The target was the multifunctional methyltransferase subunit TRM112-like protein.

Target sequence: MKLLTHNMLTSHVKGVTKGYPLLIKATEVKVSEVEFNPNFVSRMIPKLEWSALVQAADGLGHLQDLPAELVTDYENNEDFLRKVHRVLLEVEVLEGCLQCPESGREFPISRGVPNMLLNEDEA

Starting nanobody binder, numbered sequentially: QVQLQESGGGLVQPGGSLRLSCAASGLISSNNYMSWYRQAPGKERELVATTSFSGIGTQYADSVKGRFTISRDNAKNTVSLQMNSLKPEDTAVYYCNLDQLYYYTASQYWGQGTQVTVSS

The two are predicted to dock like this:
Amino acid sequence: MKLLTHNMLTSHVKGVTKGYPLLIKATEVKVSEVEFNPNFVSRMIPKLEWSALVQAADGLGHLQDLPAELVTDYENNEDFLRKVHRVLLEVEVLEGCLQCPESGREFPISRGVPNMLLNEDEA
Amino acid sequence: QVQLQESGGGLVQPGGSLRLSCAASGLISSNNYMSWYRQAPGKERELVATTSFSGIGTQYADSVKGRFTISRDNAKNTVSLQMNSLKPEDTAVYYCNLDQLYYYTASQYWGQGTQVTVSS
Repeated sequence: MKLLTHNMLTSHVKGVTKGYPLLIKATEVKVSEVEFNPNFVSRMIPKLEWSALVQAADGLGHLQDLPAELVTDYENNEDFLRKVHRVLLEVEVLEGCLQCPESGREFPISRGVPNMLLNEDEA
Repeated sequence: QVQLQESGGGLVQPGGSLRLSCAASGLISSNNYMSWYRQAPGKERELVATTSFSGIGTQYADSVKGRFTISRDNAKNTVSLQMNSLKPEDTAVYYCNLDQLYYYTASQYWGQGTQVTVSS
């Protein structure tokens, strides 16, 4: 699971209203090179929940590359865009789970793919 | 092949309302953002509103906050933009955008655009 994917995931457990962000409990993390696309990264940044990304990166030991607040005028800051690219796309959780912060419901991550499916009585 | 089809544009008086709709067809994953952009003559295309499949990351341009509402119907792969209290400054071509995330890559798709004109 890439952190770009984590940023859009929330708990849909019945009755949960504060199911975001999901807590990452990683047992295997991989860092891989991905071709840098500054236009993609720049376009995605305004769509992110920035504080959730920083919190996830901190929990995985990658916080030192991201500021707590989103910088202004980032479109022309290649060093910043490369840091965001690394955190969003190059850090991958291969094994572990995502935990709903309200209900404690765990969603397994296997081979980099989170299973977000709920039983009918849970939704 | 993913295709996006916008509808709902037109001519409206200042203070009026319009509802834009965009239907996405083709092979679509649940890991996506659907967004509305706009481009006025002689200006750069700007993000108006965005939302994800789960509703996380719902964001608005400052110029439209409180007036515009983005919503989506995931069963129909449709995104809508409710535009209220329209101003002449909102006159633009409005584009539907889909950012679809795959395991190793991401793809972006664009509609053809729909004209919104706010004029007395």

All structures and changes in binding described here were computed, and none was checked by experiment.

Substituting Leu101 with Phe in the binder's CDR3 made predicted affinity fall sharply. Leucine had rested against target Leu4 and Met8, whereas the variant could not be placed reliably on the target. A rigid aromatic ring may have fitted this nonpolar patch poorly. The starting design remained the baseline.

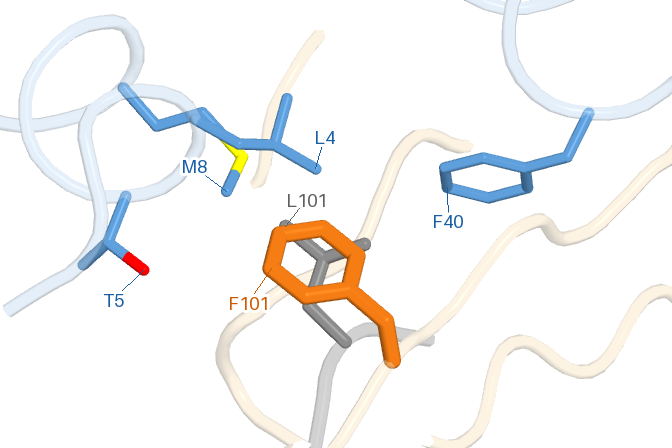
Leu101 to Phe near target Leu4, Met8 and Phe40, with the old side chain gray, the new one orange and target residues blue. Dashes in these pictures mark polar contacts in a single prediction; the discussion ignores those that don't recur across predictions.

Tyr33 to Phe, in CDR1, was predicted to bind more weakly and was not kept. Both rings lay against target Met8, Met44 and Lys47, so the contacts did not explain the cost of removing the hydroxyl.

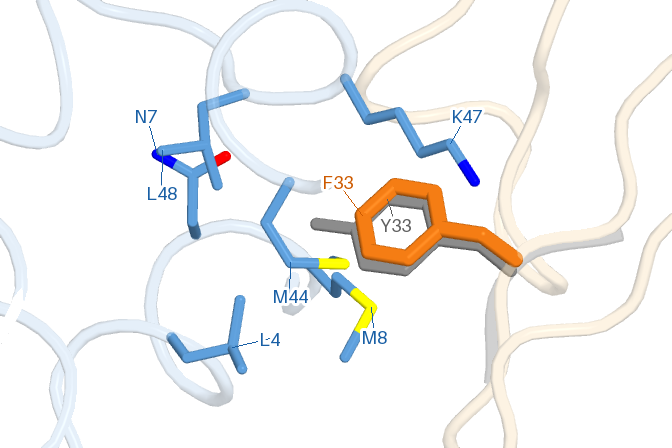
Tyr33 to Phe beside target Met8, Met44 and Lys47.

With Tyr33 to Trp, Leu101 to Phe and Tyr104 to Asn together, predicted affinity was much lower. The binder shifted: Trp33 lacked the contact with target Met44, Phe101 moved to target Phe40, Arg43 and Met44, and CDR3 Asn104 hydrogen-bonded to target Glu35 and Asn37. Binder Ser35 and Tyr37 lost their hydrogen bonds to target Lys47, which may have outweighed the new contacts.

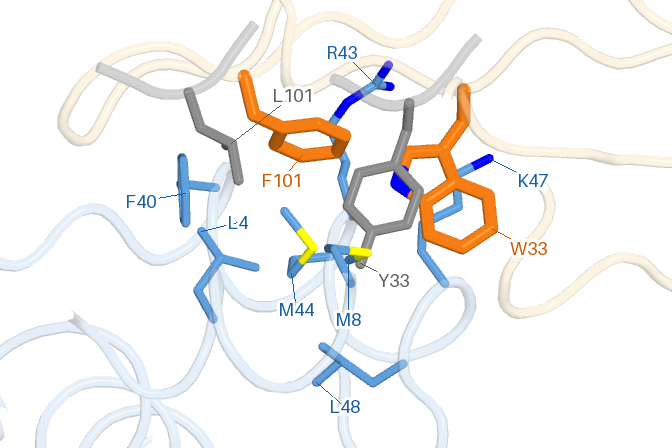
Tyr33 to Trp and Leu101 to Phe among target Met8, Phe40, Met44 and Lys47.

A variant combining Ser35 to Thr in CDR1 with Thr50 to Tyr and Gly57 to Pro in CDR2 was predicted to bind far more weakly. Thr35 still hydrogen-bonded to target Lys47, Tyr50 bonded to the backbone of target Pro46, and Pro57 met target Glu49. However, the binder's framework lost the bond from Tyr37 to target Lys47 and the contact of Leu47 with target Pro46, possibly because the bulky tyrosine displaced them.

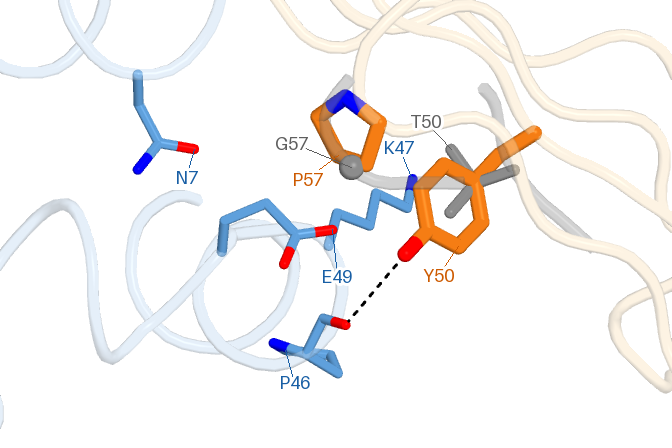
Gly57 to Pro and Thr50 to Tyr near target Pro46, Lys47 and Glu49.

Predicted affinity rose with Ser54 to Gly and Gly57 to Pro in CDR2 plus Ala106 to Tyr in CDR3. Gly54 gave up a hydrogen bond to the backbone of target Met8, but Pro57 settled against target Tyr20, Leu48 and Glu49, and Tyr106 extended alanine's contact with target Phe40 to Leu4 and Leu89. Binder Tyr37, Leu47 and Gln59 closed around target Lys47, while binder Ile56 and Leu101 lost some packing. Added nonpolar burial and a stiffer CDR2 may have helped, though the contributions could not be separated. This variant became the baseline.

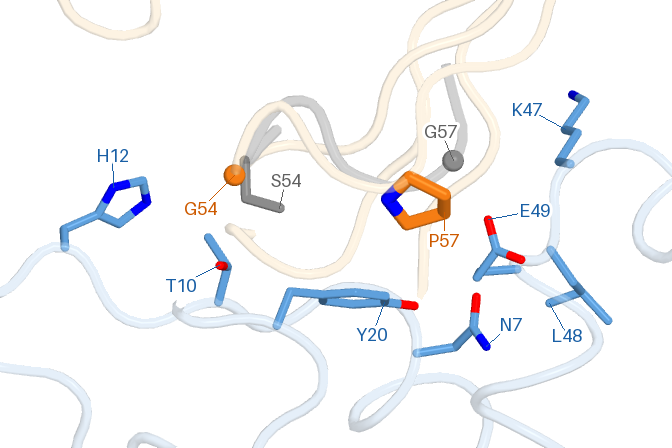
Gly57 to Pro and Ser54 to Gly near target Thr10, Tyr20, Leu48 and Glu49.

Thr50 to Met alone lowered predicted affinity greatly. Threonine had sat against target Lys47, and with methionine the modelled binding arrangement became uncertain. The space beside that lysine was probably too tight for a longer side chain.

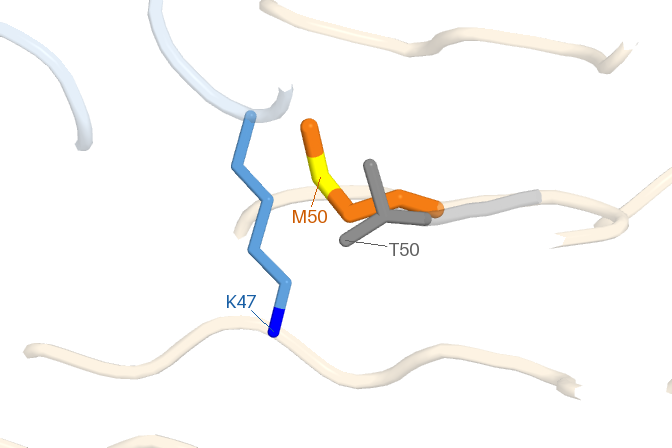
Thr50 to Met beside target Lys47.

Ser29 to Ile and Asn31 to Phe in CDR1, together with Leu101 to Phe, gave a variant predicted to bind much more weakly. Ser29 had made no lasting target contact, Asn31 had grazed target Thr5 and Met8, and Leu101 had grazed Thr5. No dependable complex emerged, as with Phe101 alone, so the CDR1 substitutions could not be judged individually.

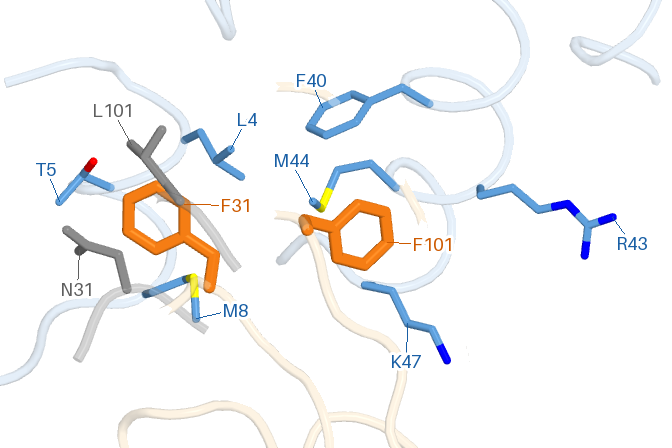
Asn31 to Phe and Leu101 to Phe near target Leu4, Thr5, Met8 and Phe40.

When Pro57 was changed to Tyr, predicted affinity fell steeply. Proline had fitted against target Tyr20, Leu48 and Glu49, but the variant had no well-defined position on the target. Tyrosine is larger and frees the backbone that proline restrains, and either difference could have disturbed CDR2.

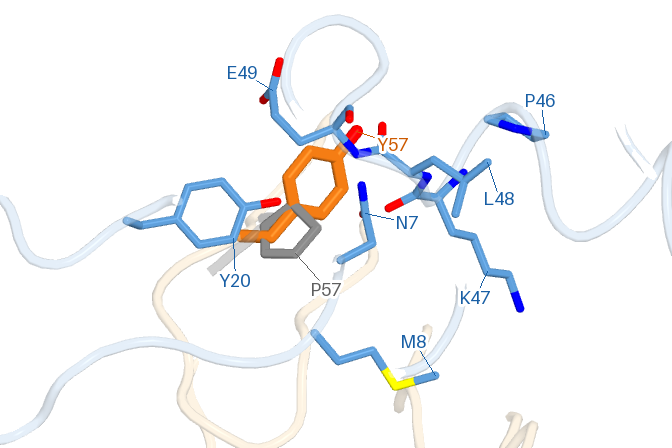
Pro57 to Tyr, laid onto the earlier design's pose, near target Tyr20, Leu48 and Glu49.

Predicted affinity was far lower with Asn31 to Asp, Gly54 to Ile and Pro57 to Leu, and the complex could not be modelled with confidence. Gly54 had only brushed target Thr10 and His12, where a branched side chain may have crowded the loop. The variant also lost proline's restraint and placed a charge near target Met8, leaving several possible causes.

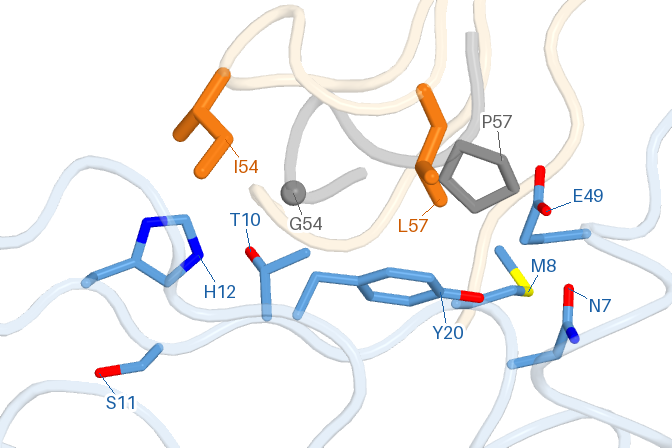
Pro57 to Leu and Gly54 to Ile near target Thr10, His12, Tyr20 and Glu49.

The combination of Asn31 to Trp, Ser35 to Asp and Thr50 to Gln was also predicted to bind far more weakly. Ser35 had hydrogen-bonded to target Lys47, and Thr50 had flanked it. Aspartate could in principle pair with lysine, but no reliable placement was found. Binder Asp99 already supplied that charge, and the larger residues at 31 and 50 may have been hard to accommodate.

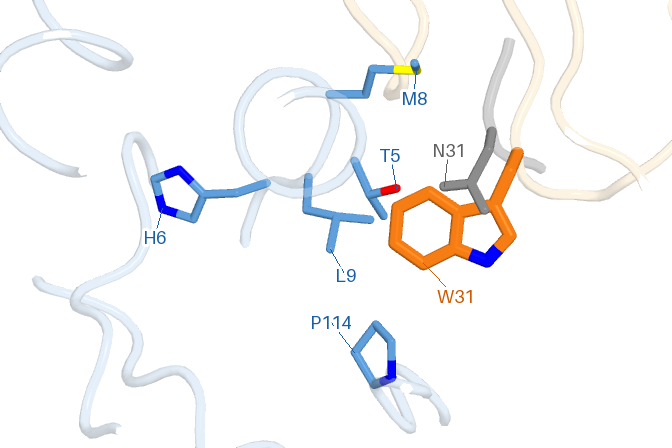
Asn31 to Trp, laid onto the earlier design's pose, near target Thr5 and Met8.

Pro57 to Gly, Asp99 to Gly and Tyr104 to Ala together caused a large drop in predicted affinity and left the docking uncertain. Asp99, in CDR3, had formed a salt bridge with target Lys47 and touched Met44, whereas Tyr104 had only skimmed target Glu92. Losing the charge pair and loosening both loops with glycine were plausible causes.

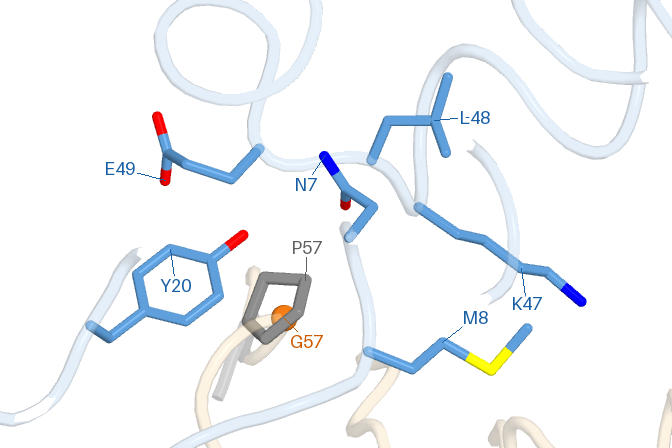
Pro57 to Gly, laid onto the earlier design's pose, near target Tyr20, Leu48 and Glu49.

With Asn32 to Asp in CDR1, Thr50 to Ala and Tyr106 to Trp, predicted affinity was much lower, and no trustworthy complex was obtained. Asn32 had lain at the edge of target Met8, Thr50 against target Lys47, and Tyr106 against target Leu4, Phe40 and Leu89. A charge beside methionine or an oversized ring at 106 could have been responsible, but nothing was isolated.

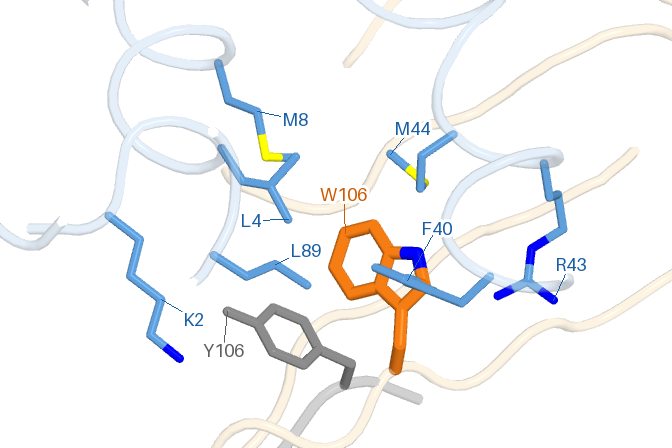
Tyr106 to Trp near target Leu4, Phe40 and Leu89.

A CDR2 variant carrying Ser52 to Val, Ile56 to Trp and Gln59 to Phe was predicted to bind more weakly. Val52 preserved the contact with target Met8, and Trp56 stayed against target Tyr20 while hydrogen-bonding to Glu49. Phe59, however, lost glutamine's contact with target Lys47 and its bond to the Leu48 backbone. Bonds from binder Ser35 to target Lys47 and binder Gln108 to target Arg43 also disappeared, and these polar losses may have exceeded the gains.

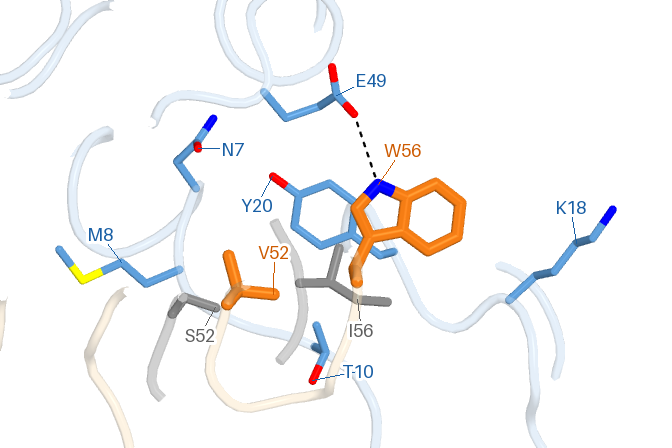
Ile56 to Trp and Ser52 to Val near target Met8, Tyr20 and Glu49.

Tyr33 to Trp, with Thr105 to Ser and Gln108 to Asn in CDR3, was predicted to bind more tightly. Trp33 lost the hydrogen bond that tyrosine made to target Asn7 in this baseline, but added Leu4 to its contacts with target Met8, Met44 and Lys47. Position 105 stayed clear of the target, and Asn108 touched target Arg43 without glutamine's hydrogen bond. The broader ring plausibly covered the nonpolar patch better, although its effect was not isolated. All three substitutions were carried forward.

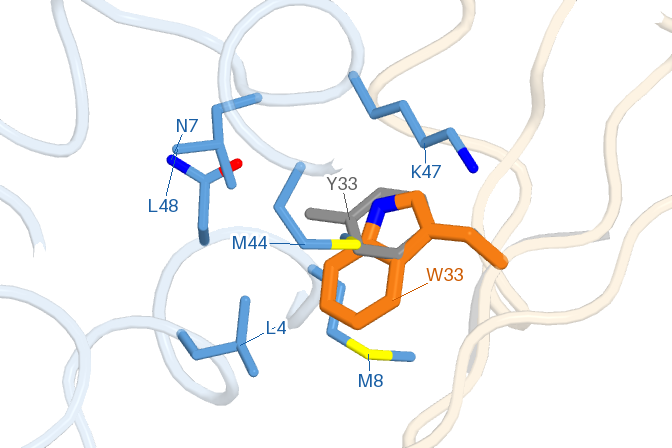
Tyr33 to Trp among target Leu4, Met8, Met44 and Lys47.

Thr50 to Ala alone raised predicted affinity and entered the baseline. Alanine still touched target Lys47. In CDR3, Leu101 regained target Leu4 and Tyr103 recovered hydrogen bonds to target Glu92 and the Lys2 backbone, while Tyr106 left target Leu89. The smaller residue may have let the binder seat better, consistent with the poor predictions for larger ones here. Its earlier unfavorable result probably reflected the accompanying substitutions or the different baseline.

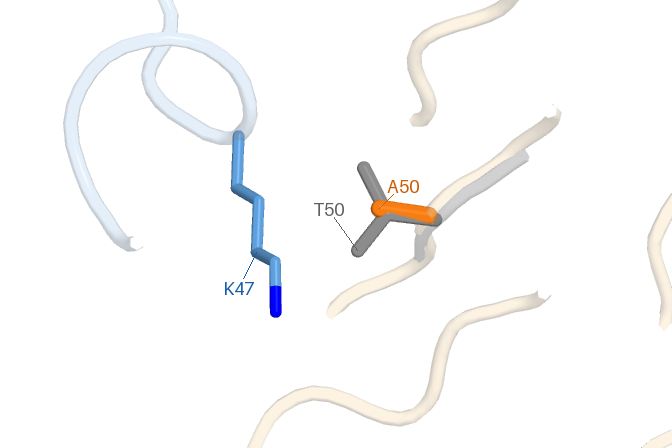
Thr50 to Ala beside target Lys47.

Predicted affinity fell markedly with Ser35 to Tyr, Tyr103 to Pro and Tyr106 to Ser, and the binder's placement became unreliable. Tyr35 probably crowded target Lys47. Pro103 could not reproduce tyrosine's bonds to target Lys2 and Glu92, and Ser106 lacked the ring that now lay against target Phe40 and Asn37. Any of these could have contributed.

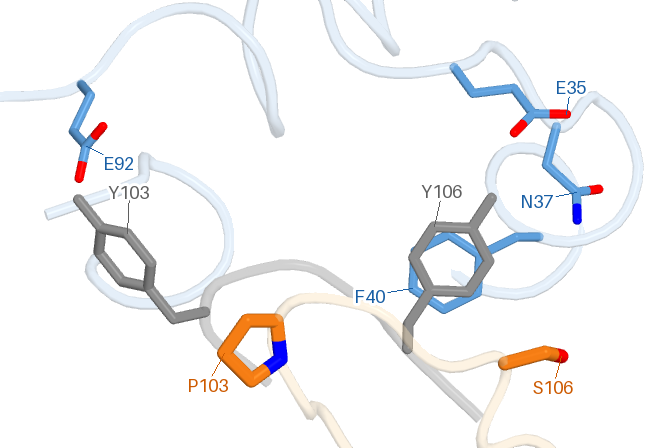
Tyr103 to Pro and Tyr106 to Ser, laid onto the earlier design's pose, near target Asn37, Phe40 and Glu92.

Tyr106 to Lys alone was predicted to bind much more weakly, with no clear binding arrangement. Tyrosine had hydrogen-bonded to target Asn37 and covered Phe40. A flexible, positively charged chain was probably a poor substitute on this aromatic surface near target Arg43.

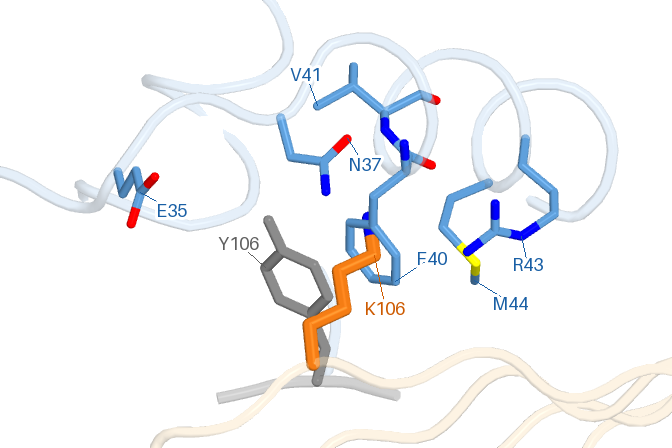
Tyr106 to Lys, laid onto the earlier design's pose, near target Asn37, Phe40 and Arg43.

Ser35 to Gly, Leu101 to Trp and Tyr103 to Asn together gave far lower predicted affinity. Trp101 reached beyond target Leu4 to Lys2, Val34, Phe40 and Leu89, but Gly35 and Asn103 made no steady contacts, and binder Tyr37 lost its bond to target Lys47. The extra nonpolar contact apparently did not compensate for the missing hydrogen bonds.

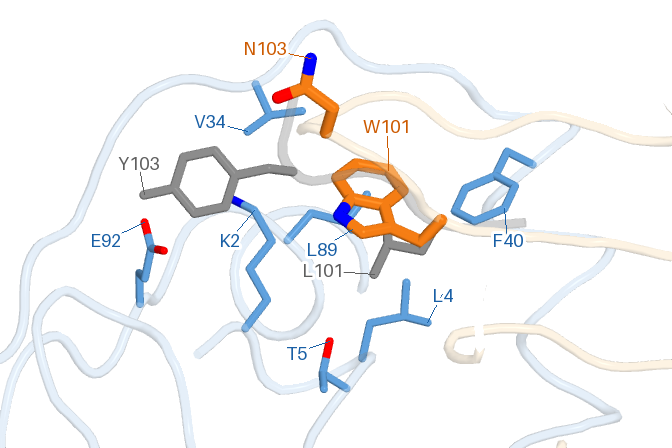
Leu101 to Trp and Tyr103 to Asn near target Lys2, Leu4, Phe40 and Glu92.

The best design carried Tyr33 to Trp, Thr50 to Ala, Ser54 to Gly, Gly57 to Pro, Thr105 to Ser, Ala106 to Tyr and Gln108 to Asn. It was predicted to bind far more tightly than the starting nanobody, with a confidently modelled interface.

Final sequence: QVQLQESGGGLVQPGGSLRLSCAASGLISSNNWMSWYRQAPGKERELVAATSFGGIPTQYADSVKGRFTISRDNAKNTVSLQMNSLKPEDTAVYYCNLDQLYYYSYSNYWGQGTQVTVSS

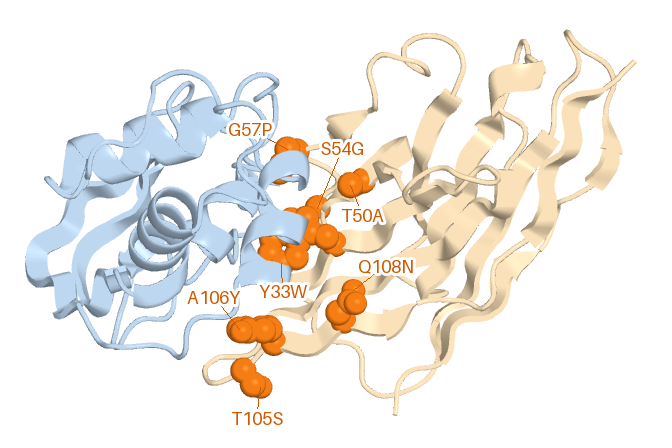
The final complex, with the target pale blue, the binder pale orange and side chains differing from the start as orange spheres.

Overall, the predictions favored a binder that enclosed target Lys47, with hydrogen bonds from Ser35, Tyr37 and Asn97, a small residue at 50, and an acidic Asp99 that also paired with target Arg43. Around this center, they favored a broad aromatic residue at binder position 33 over target Leu4, Met8 and Met44, leucine at 101 against target Leu4, and tyrosine at 106 against target Phe40 and Asn37. At the edges, binder Pro57 fitted target Leu48 and Glu49, Gln59 bonded to the target backbone, and Tyr103 engaged target Lys2 and Glu92. The predictions disfavored long side chains at 50, aromatic ones at 101, lysine at 106, replacement of Pro57, and variants that traded hydrogen bonds to target Lys47 for bulk elsewhere, although several of these preferences rested on combined substitutions.